The target is a DUF3168 domain-containing protein from Acinetobacter, or possibly one domain of it. Its site combines a highly charged helix, neighbouring strands and a loop bearing hydrophobic side chains.

Target sequence: MLIIPLYDLCAANAELSALLSDGVGLRVGEFDASNTEGTPYVCWQIINANPEQYLSGGSDMDSLYVQIDVYAKTKADARNIAREVRKVIEEDCTIEAFTGCELEQETNLYRIRIDSRWLEEP

Starting design, a 68-residue minibinder: GVIIPIILPVIRRYRSPYSGRPMTKFNLPVRVLQRLPGGEWRETEYDLRNITARMVRKVLDHVFRNAQ

Structure prediction before any mutation:
């Protein structure tokens, strides 16, 4: 099932829940293009997935390389949300890198990208 | 199945500047030998570098759940 628990991690944090809520759920999801239906939002995409095998020979874990993008209308919002995202994921993944805040031309939104590596059961 | 003990050298320890949490990073050993039910041996390579304590626990819980 190639997924990461990003939604649940964000939902468990009160500040992120308030910032990302659309009234029904959180603006957190898997997609590779900007979502213009509401801001701010967080999206993620798996760049590479590698199965890991262990002693038992049972179900393999997957090693997932995931880009997490924070989109917001202002630089301050993007930075604040990225900071909170980092806090909620830092114990559950390896954070490999992150970008500075960039204005994405296609969406006219500020983006911060976090590169991460996750271990998940299929 | 056979479980080979794994010794995890801590590669770094620091305090998160964002959450204030103490953070510890590990490497997991890269090679494991396993005897399969049919009598064959399987060598498994792990590429788990710079992982968190929670990630290590997730691996170990997975291994123990699937031990034969």
């Amino acid at each position: 099932m190639l997924i990461i628990p990003l939604y649940d991690l964000c939902a468990a944090n009160a500040e992120l829940s308030a910032l990302l809520s659309d009234g029904v759920g959180l603006r957190v999801g898997e997609f590779d293009a900007s979502n213009t239906e509401g801001t701010p939002y967080v999206c993620w995409q798996i760049i590479n997935a590698n199965p890991e095998q262990y002693l038992s020979g049972g179900s393999d874990m997957d090693s997932l390389y995931v880009q997490i993008d924070v989109y917001a209308k202002t630089k301050a919002d993007a930075r604040n949300i990225a900071r909170e995202v980092r806090k909620v994921i830092e114990e559950d993944c390896t954070i490999e890198a992150f970008t500075g805040c960039e204005l994405e031309q296609e969406t006219n939104l500020y983006r911060i990208r976090i590169d991460s590596r996750w271990l998940e059961e299929p | 199945g056979v479980i080979i003990p794994i010794i995890l050298p801590v590669i770094r320890r620091y305090r998160s500047p964002y959450s204030g949490r103490p953070m510890t990073k590990f490497n997991l050993p890269v090679r494991v030998l396993q005897r399969l039910p049919g009598g064959e041996w399987r060598e498994t390579e792990y590429d788990l570098r710079n992982i968190t304590a929670r990630m290590v626990r997730k691996v170990l819980d997975h291994v123990f759940r699937n031990a034969q």

All structures and outcomes here are computed, and none has been confirmed by experiment.

At the start, binder Tyr18 lies against Arg83, Arg86 and Lys87 of the target helix, while binder Ser16, Ser19, Arg21 and Arg54 engage its acidic run of Glu90, Glu91 and Asp92. Binder Leu48 and Met55 cover target Leu119, and the end of the binder's helix reaches target Met61 and Glu121. Each mutant is made from the incumbent, the best design so far.

## Mutant 1

Suppose S19Q+R65K were present. Would the design become a poorer binder?

Prediction: yes, a poorer one. In the incumbent, Ser19 hydrogen-bonds to target Glu90 and Arg65 forms a salt bridge with target Glu121. Both replacements keep similar chemistry but alter reach, which may spoil these pairings. The mutant cannot be placed reliably, so its own contacts are unknown.

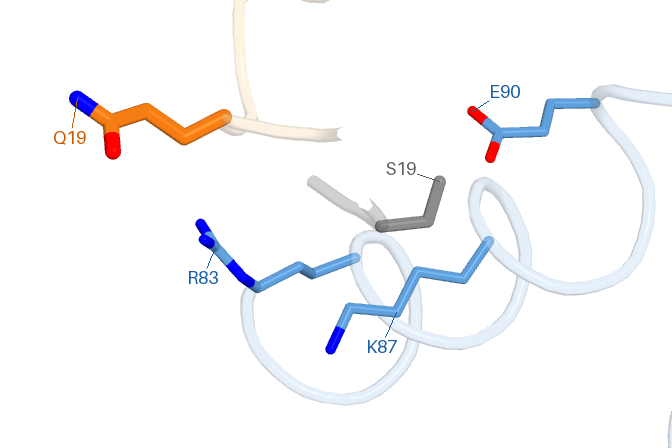
S19Q overlaid on the incumbent's pose, with the old side chain gray, the new one orange, and target Arg83, Lys87 and Glu90 blue. The close-ups each come from a single predicted structure, whose polar contacts are dashed; the description keeps to bonds found in a majority of the models.

## Mutant 2

Is there any binding benefit from L33W+Q34E?

Prediction: no benefit, no harm. Binder Gln34 rests against target Leu55 and bonds to its backbone, while Leu33 only grazes it. Neither replacement holds a contact, and binder Val32 also leaves Leu55, suggesting that these contacts are dispensable.

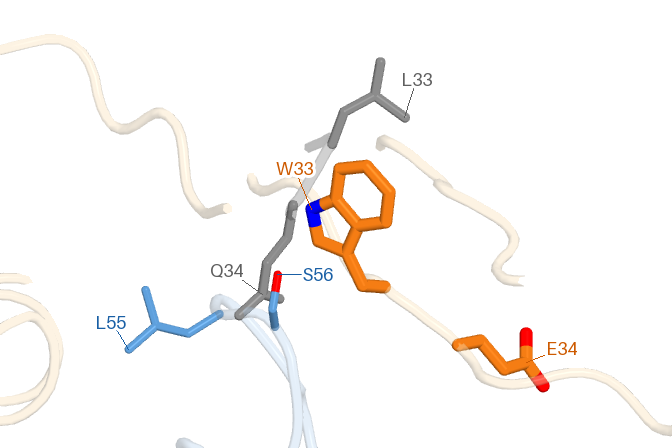
L33W+Q34E near target Leu55 and Ser56, with the incumbent overlaid on the new pose.

## Mutant 3

Judge the R54Y mutant: does binding to the target drop?

Prediction: yes, it drops. Binder Arg54 forms salt bridges with target Glu91 and Asp92. With tyrosine the pose becomes uncertain, plausibly because a neutral ring cannot balance those acids.

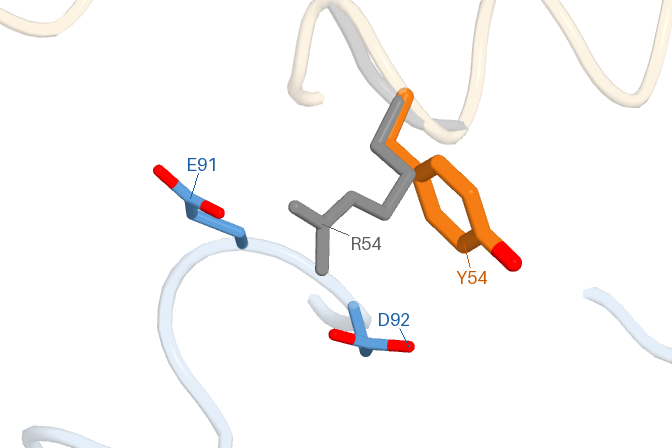
R54Y beside target Glu91 and Asp92.

## Mutant 4

Is binding gained or reduced with Y18E+V59E?

Prediction: greatly reduced. Binder Tyr18 covers the target's basic patch and hydrogen-bonds to its Arg86, while Val59 brushes target Tyr54, Met61 and Leu119. No dependable complex emerges. A charge in the hydrophobic surroundings of position 59 may be costly, though the two changes cannot be separated.

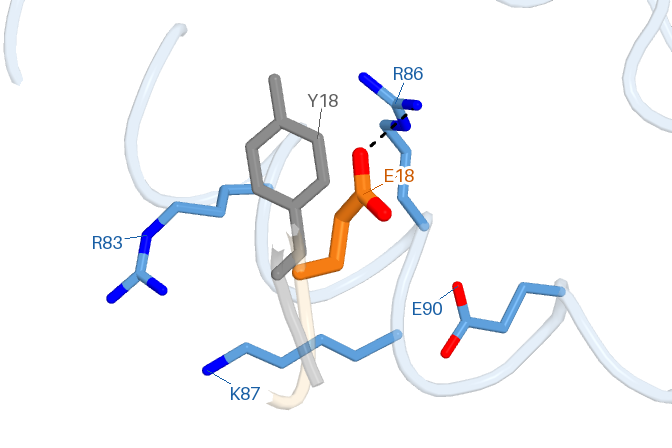
Y18E beside target Arg83, Arg86, Lys87 and Glu90.

## Mutant 5

Relative to the incumbent, is S16A+K58T a tighter or a looser binder?

Prediction: much looser. Binder Ser16 hydrogen-bonds to target Glu90, and Lys58 reaches target Met61, Glu120 and the Leu119 backbone. Alanine lacks the hydroxyl, and threonine lacks lysine's length and charge. Either loss could explain why the mutant has no convincing placement.

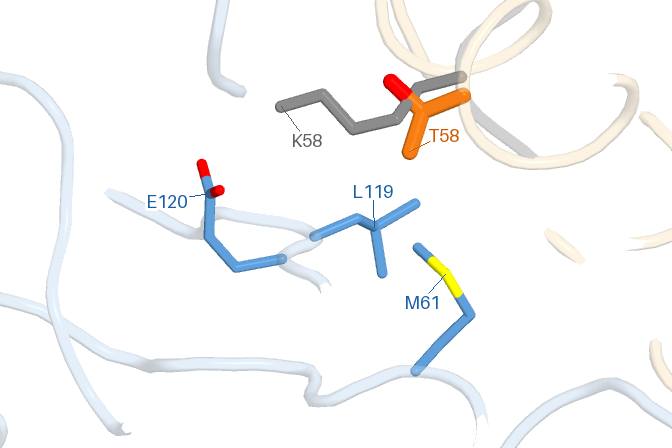
K58T beside target Met61, Leu119 and Glu120.

## Mutant 6

Suppose the binder carried R54K+N66Q. Would it bind more poorly?

Prediction: no, about as well as before. Binder Lys54 keeps the salt bridge to target Asp92, though not to Glu91. Binder Gln66 picks up a contact with target Leu55 as Val32 loses one. Set beside R54Y, this suggests that positive charge is what counts at position 54.

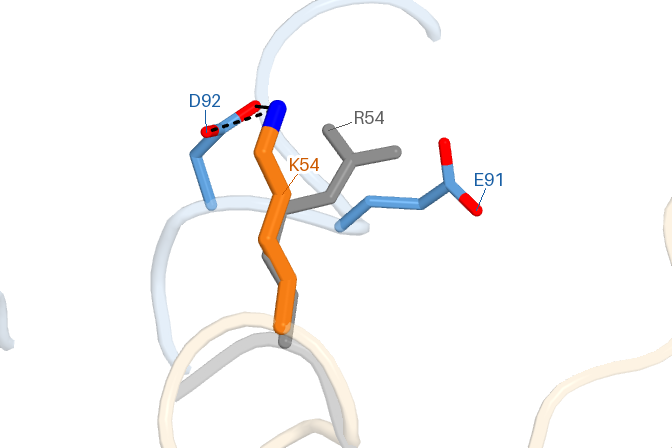
R54K beside target Glu91 and Asp92.

## Mutant 7

Does R42Q+E45R bring any binding benefit?

Prediction: neither benefit nor harm. These binder strand positions start without stable target contacts. Gln42 merely skims target Ser56, and Arg45 target Gln53, probably too lightly to matter.

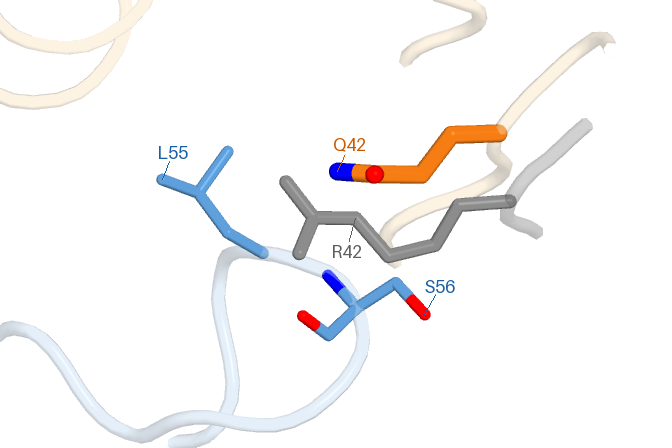
R42Q near target Leu55 and Ser56, with the incumbent overlaid on the new pose.

## Mutant 8

Consider Y18R+L33F: does binding drop?

Prediction: yes, steeply. Binder Tyr18 gives way to a positive side chain facing target Arg83, Arg86 and Lys87, and the pose becomes unreliable. Repulsion is a likely cause, since binder position 33 has already tolerated a large ring, but Y18R is not tested alone.

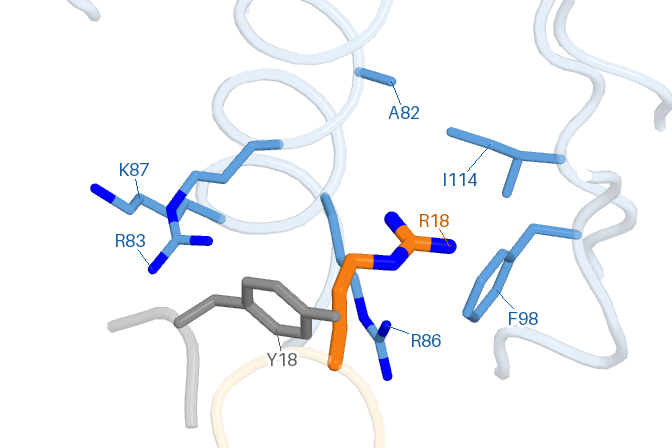
Y18R overlaid on the incumbent's pose, near target Arg83, Arg86, Lys87 and Phe98.

## Mutant 9

Is binding gained or reduced with S19D+V32F?

Prediction: reduced. Aspartate replaces the binder hydroxyl that bonds to target Glu90 with a charge that should repel it. Phenylalanine adds bulk where binder Val32 meets target Leu55. Without a trustworthy model of the complex, either could be responsible.

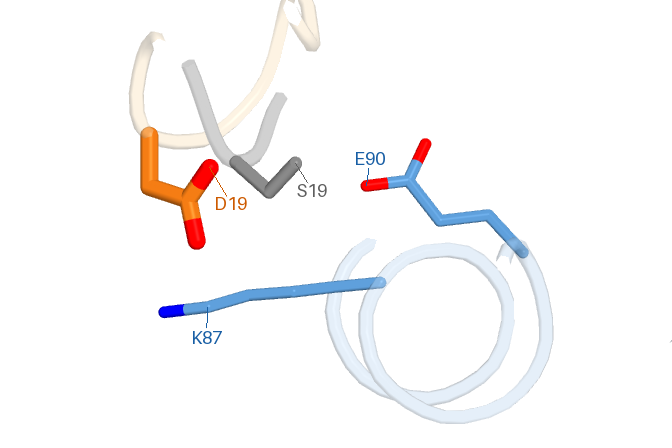
S19D beside target Lys87 and Glu90.

## Mutant 10

Compared with the incumbent, does P9N+E45R bind more tightly or more loosely?

Prediction: more tightly, and both changes are carried forward. Neither binder position holds a target contact before or after, so contacts do not explain the gain. Removing proline may make the first strand more regular, but that is conjecture.

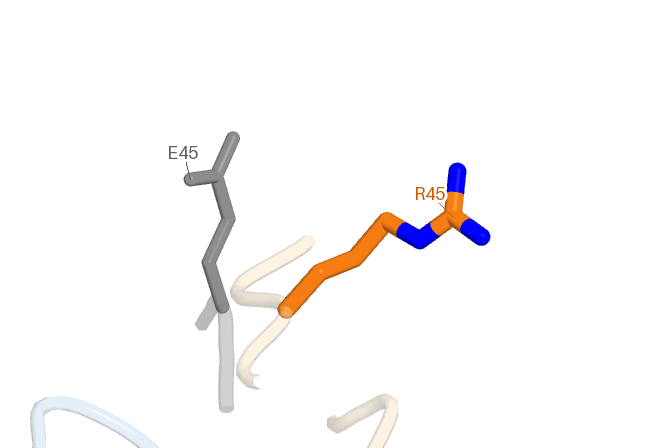
E45R, with no target residue close enough to draw.

## Mutant 11

Suppose P17E+L48V were present. Would this be a poorer binder?

Prediction: yes, far poorer. Binder Leu48 rests on target Leu119, while Pro17 has no lasting contact but sits between binder Ser16 and Tyr18. The mutant's placement is uncertain. Losing proline might loosen that contact loop, and valine offers less reach than leucine.

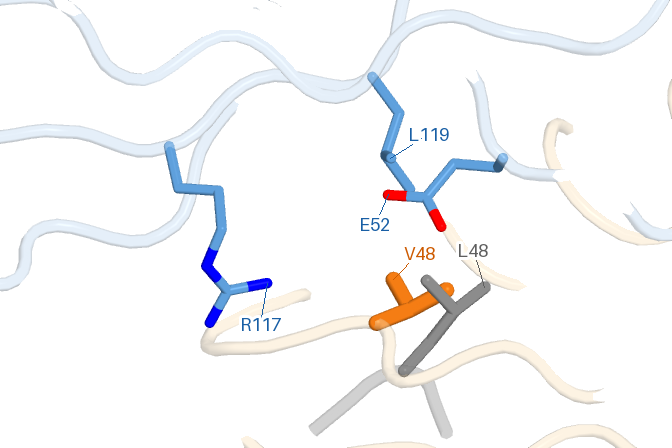
L48V overlaid on the incumbent's pose, near target Glu52, Arg117 and Leu119.

## Mutant 12

Is there any binding benefit from S19R+M55Q?

Prediction: none; the pair is a severe liability. Binder Ser19 touches target Lys87 and bonds to Glu90, while binder Met55 nestles against target Asp92, Cys93 and Leu119. No reliable pose remains. Arginine may be crowded or repelled by target Lys87, and glutamine may be too polar for methionine's niche.

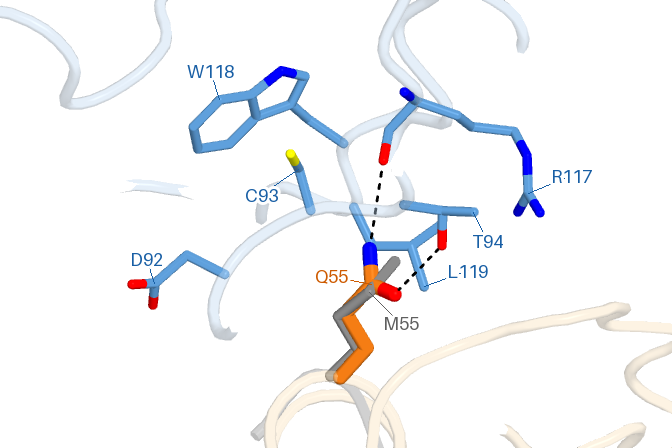
M55Q among target Asp92, Cys93, Thr94, Arg117 and Leu119.

## Mutant 13

Judge P5T+Y18D: does binding to the target drop?

Prediction: no, it climbs, and this becomes the incumbent. Binder Asp18 keeps tyrosine's contacts with the basic patch, adding a salt bridge to target Arg86 and a backbone hydrogen bond to target Arg83. These apparently outweigh the nearby like charge of target Glu90.

Binder position 5 stays off the interface, although an indirect contribution is possible. The earlier loss with Y18E+V59E may therefore reflect V59E, or glutamate's extra length.

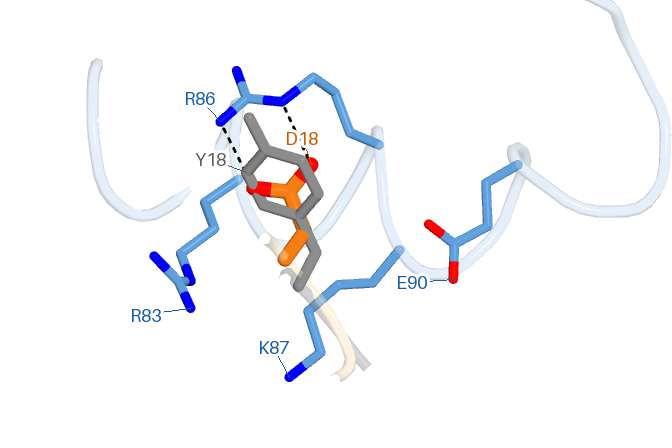
Y18D beside target Arg83, Arg86, Lys87 and Glu90.

## Mutant 14

Is binding gained or reduced with L48V alone?

Prediction: neither; it is essentially unchanged, and the incumbent stays. Valine still reaches target Leu119, and binder Asn50 adds a backbone hydrogen bond to target Arg117. This points toward P17E as the trouble in mutant 11, though the surrounding sequence now differs.

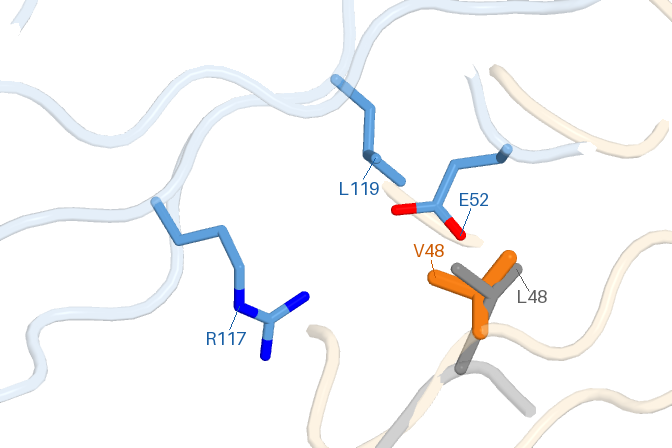
L48V beside target Glu52, Arg117 and Leu119.

## Mutant 15

Relative to the incumbent, is N66M a tighter or a looser binder?

Prediction: neither; affinity roughly matches. Methionine settles against target Asp60, which binder Asn66 only grazes, while binder Asp18 loses its backbone bond to target Arg83. The effects may cancel, or both may be minor.

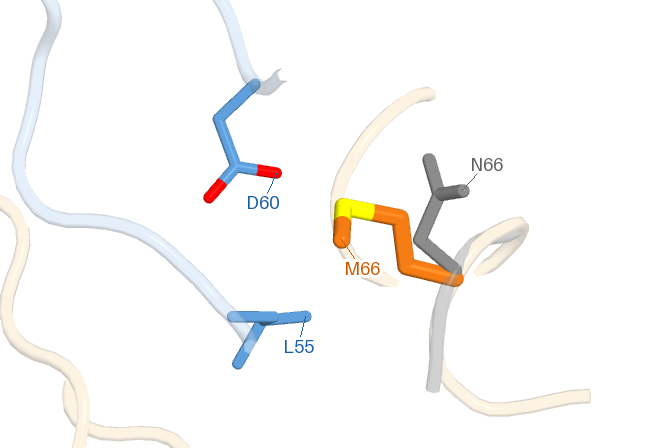
N66M near target Leu55 and Asp60.

## Mutant 16

Suppose D18Y+M55Q were introduced. Would binding be poorer?

Prediction: yes, much poorer. Restoring binder Tyr18 gives up the salt bridge to target Arg86 and the contact with Lys87. Binder Gln55 keeps methionine's neighbours and even adds hydrogen bonds to target Thr94 and the Arg117 backbone. Those bonds may not repay the cost of stripping water from an amide. Both mutants containing M55Q fare badly, though neither isolates it.

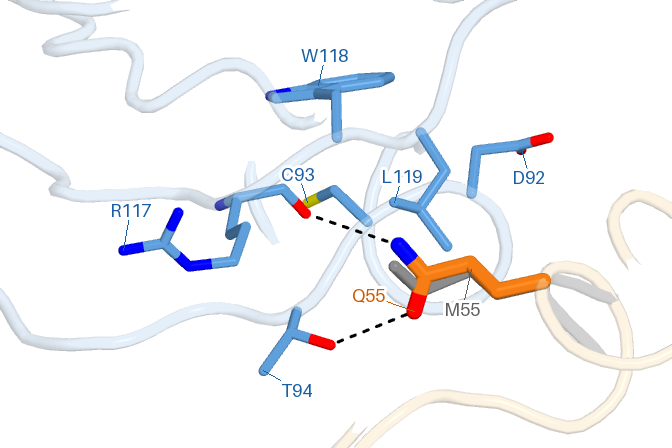
M55Q among target Asp92, Cys93, Thr94, Arg117 and Leu119.

## Mutant 17

Does D18W+H62L offer any binding benefit?

Prediction: none; it is a liability. Binder Trp18 touches only target Arg86, without a salt bridge. Binder Leu62 lies against target Tyr54, Asp60 and Met61 but loses histidine's hydrogen bond to target Glu121. New contacts from binder Val32 and Tyr46 to the target loop seem not to make up for the lost pairings.

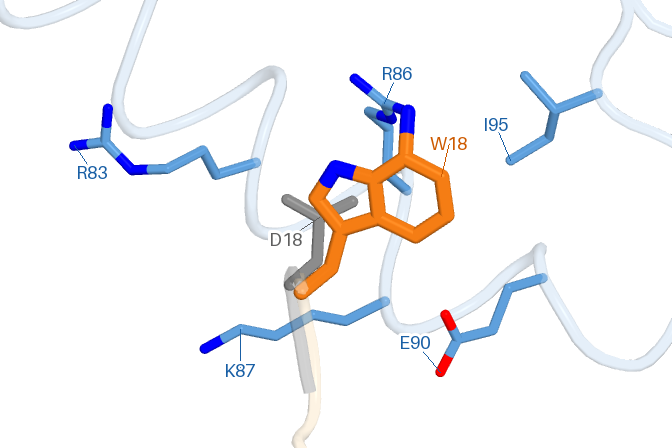
D18W beside target Arg83, Arg86, Lys87 and Glu90.

## Mutant 18

Judge the P29Y mutant: does binding drop?

Prediction: no, it rises, and the change is kept. Neither proline nor tyrosine at this binder position makes a persistent target contact, so the cause is unclear. Tyrosine suits strands better than proline and may steady the binder's fold.

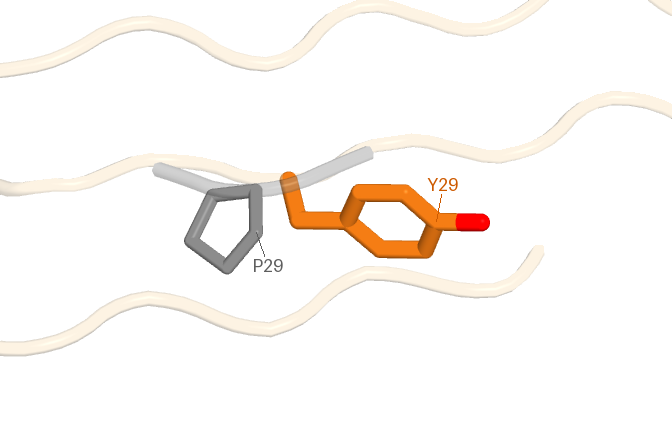
P29Y, with no target residue near enough to show.

## Mutant 19

Is binding gained or reduced with T52I+M55F?

Prediction: sharply reduced. Binder Thr52 hydrogen-bonds to the backbone of target Glu91, which isoleucine's side chain cannot do. A rigid phenylalanine may also fit poorly where flexible Met55 meets target Cys93 and Leu119. The modelled complex is too uncertain to tell which matters more.

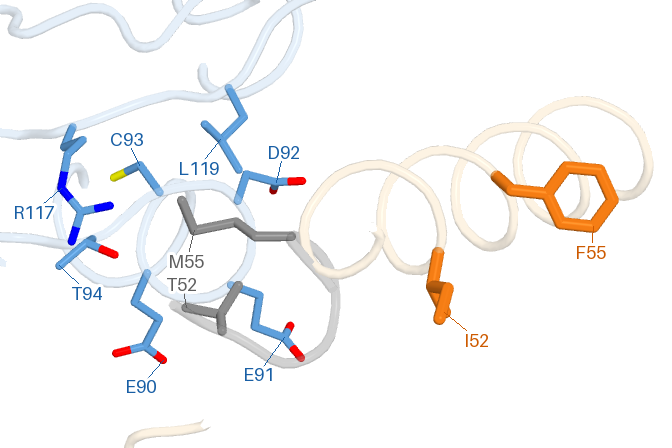
T52I+M55F overlaid on the incumbent's pose, near target Glu91, Asp92, Cys93 and Leu119.

## What this target wants

The best design is mutant 18, which carries P5T+P9N+Y18D+P29Y+E45R and is predicted to bind far better than the start, with a confidently modelled interface.

Final sequence: GVIITIILNVIRRYRSPDSGRPMTKFNLYVRVLQRLPGGEWRETRYDLRNITARMVRKVLDHVFRNAQ

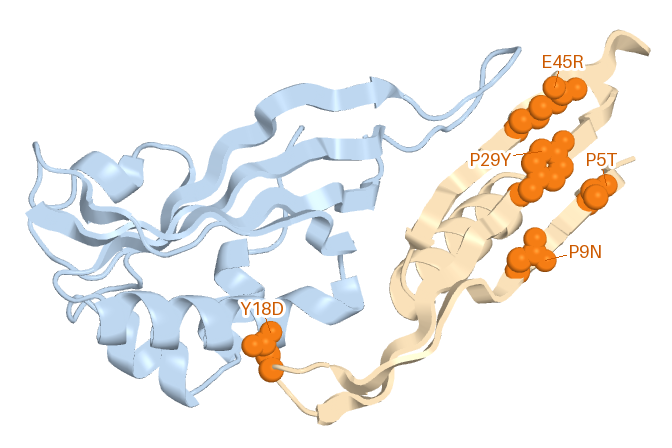
The final complex, with the target pale blue, the binder pale orange and side chains that differ from the start as orange spheres.

Along the target helix, the predictions favor complementary charges: aspartate at binder position 18 facing target Arg86, small hydroxyl groups at 16 and 19 for target Glu90, and arginine or lysine at 54 for target Asp92. Binder Arg21, Met23 and Thr52 complete this face.

At the target strands, they favor methionine at binder position 55 and leucine or valine at 48, both against target Leu119, alongside backbone bonds from binder Arg49 and Asn50. Binder Lys58, His62 and Arg65 supply polar partners for target Glu120 and Glu121. Contacts with target Leu55 appear more negotiable. Away from the interface, every predicted gain includes replacing a strand proline, though only P29Y shows this in isolation.

The predictions disfavor arginine or tryptophan at binder position 18, larger or charged residues at 19, loss of positive charge at 54 or 58, a polar or aromatic residue at 55, and glutamate at 59 or in place of the loop's Pro17. Most of these warnings come from paired changes, so each is best treated as a lead to test.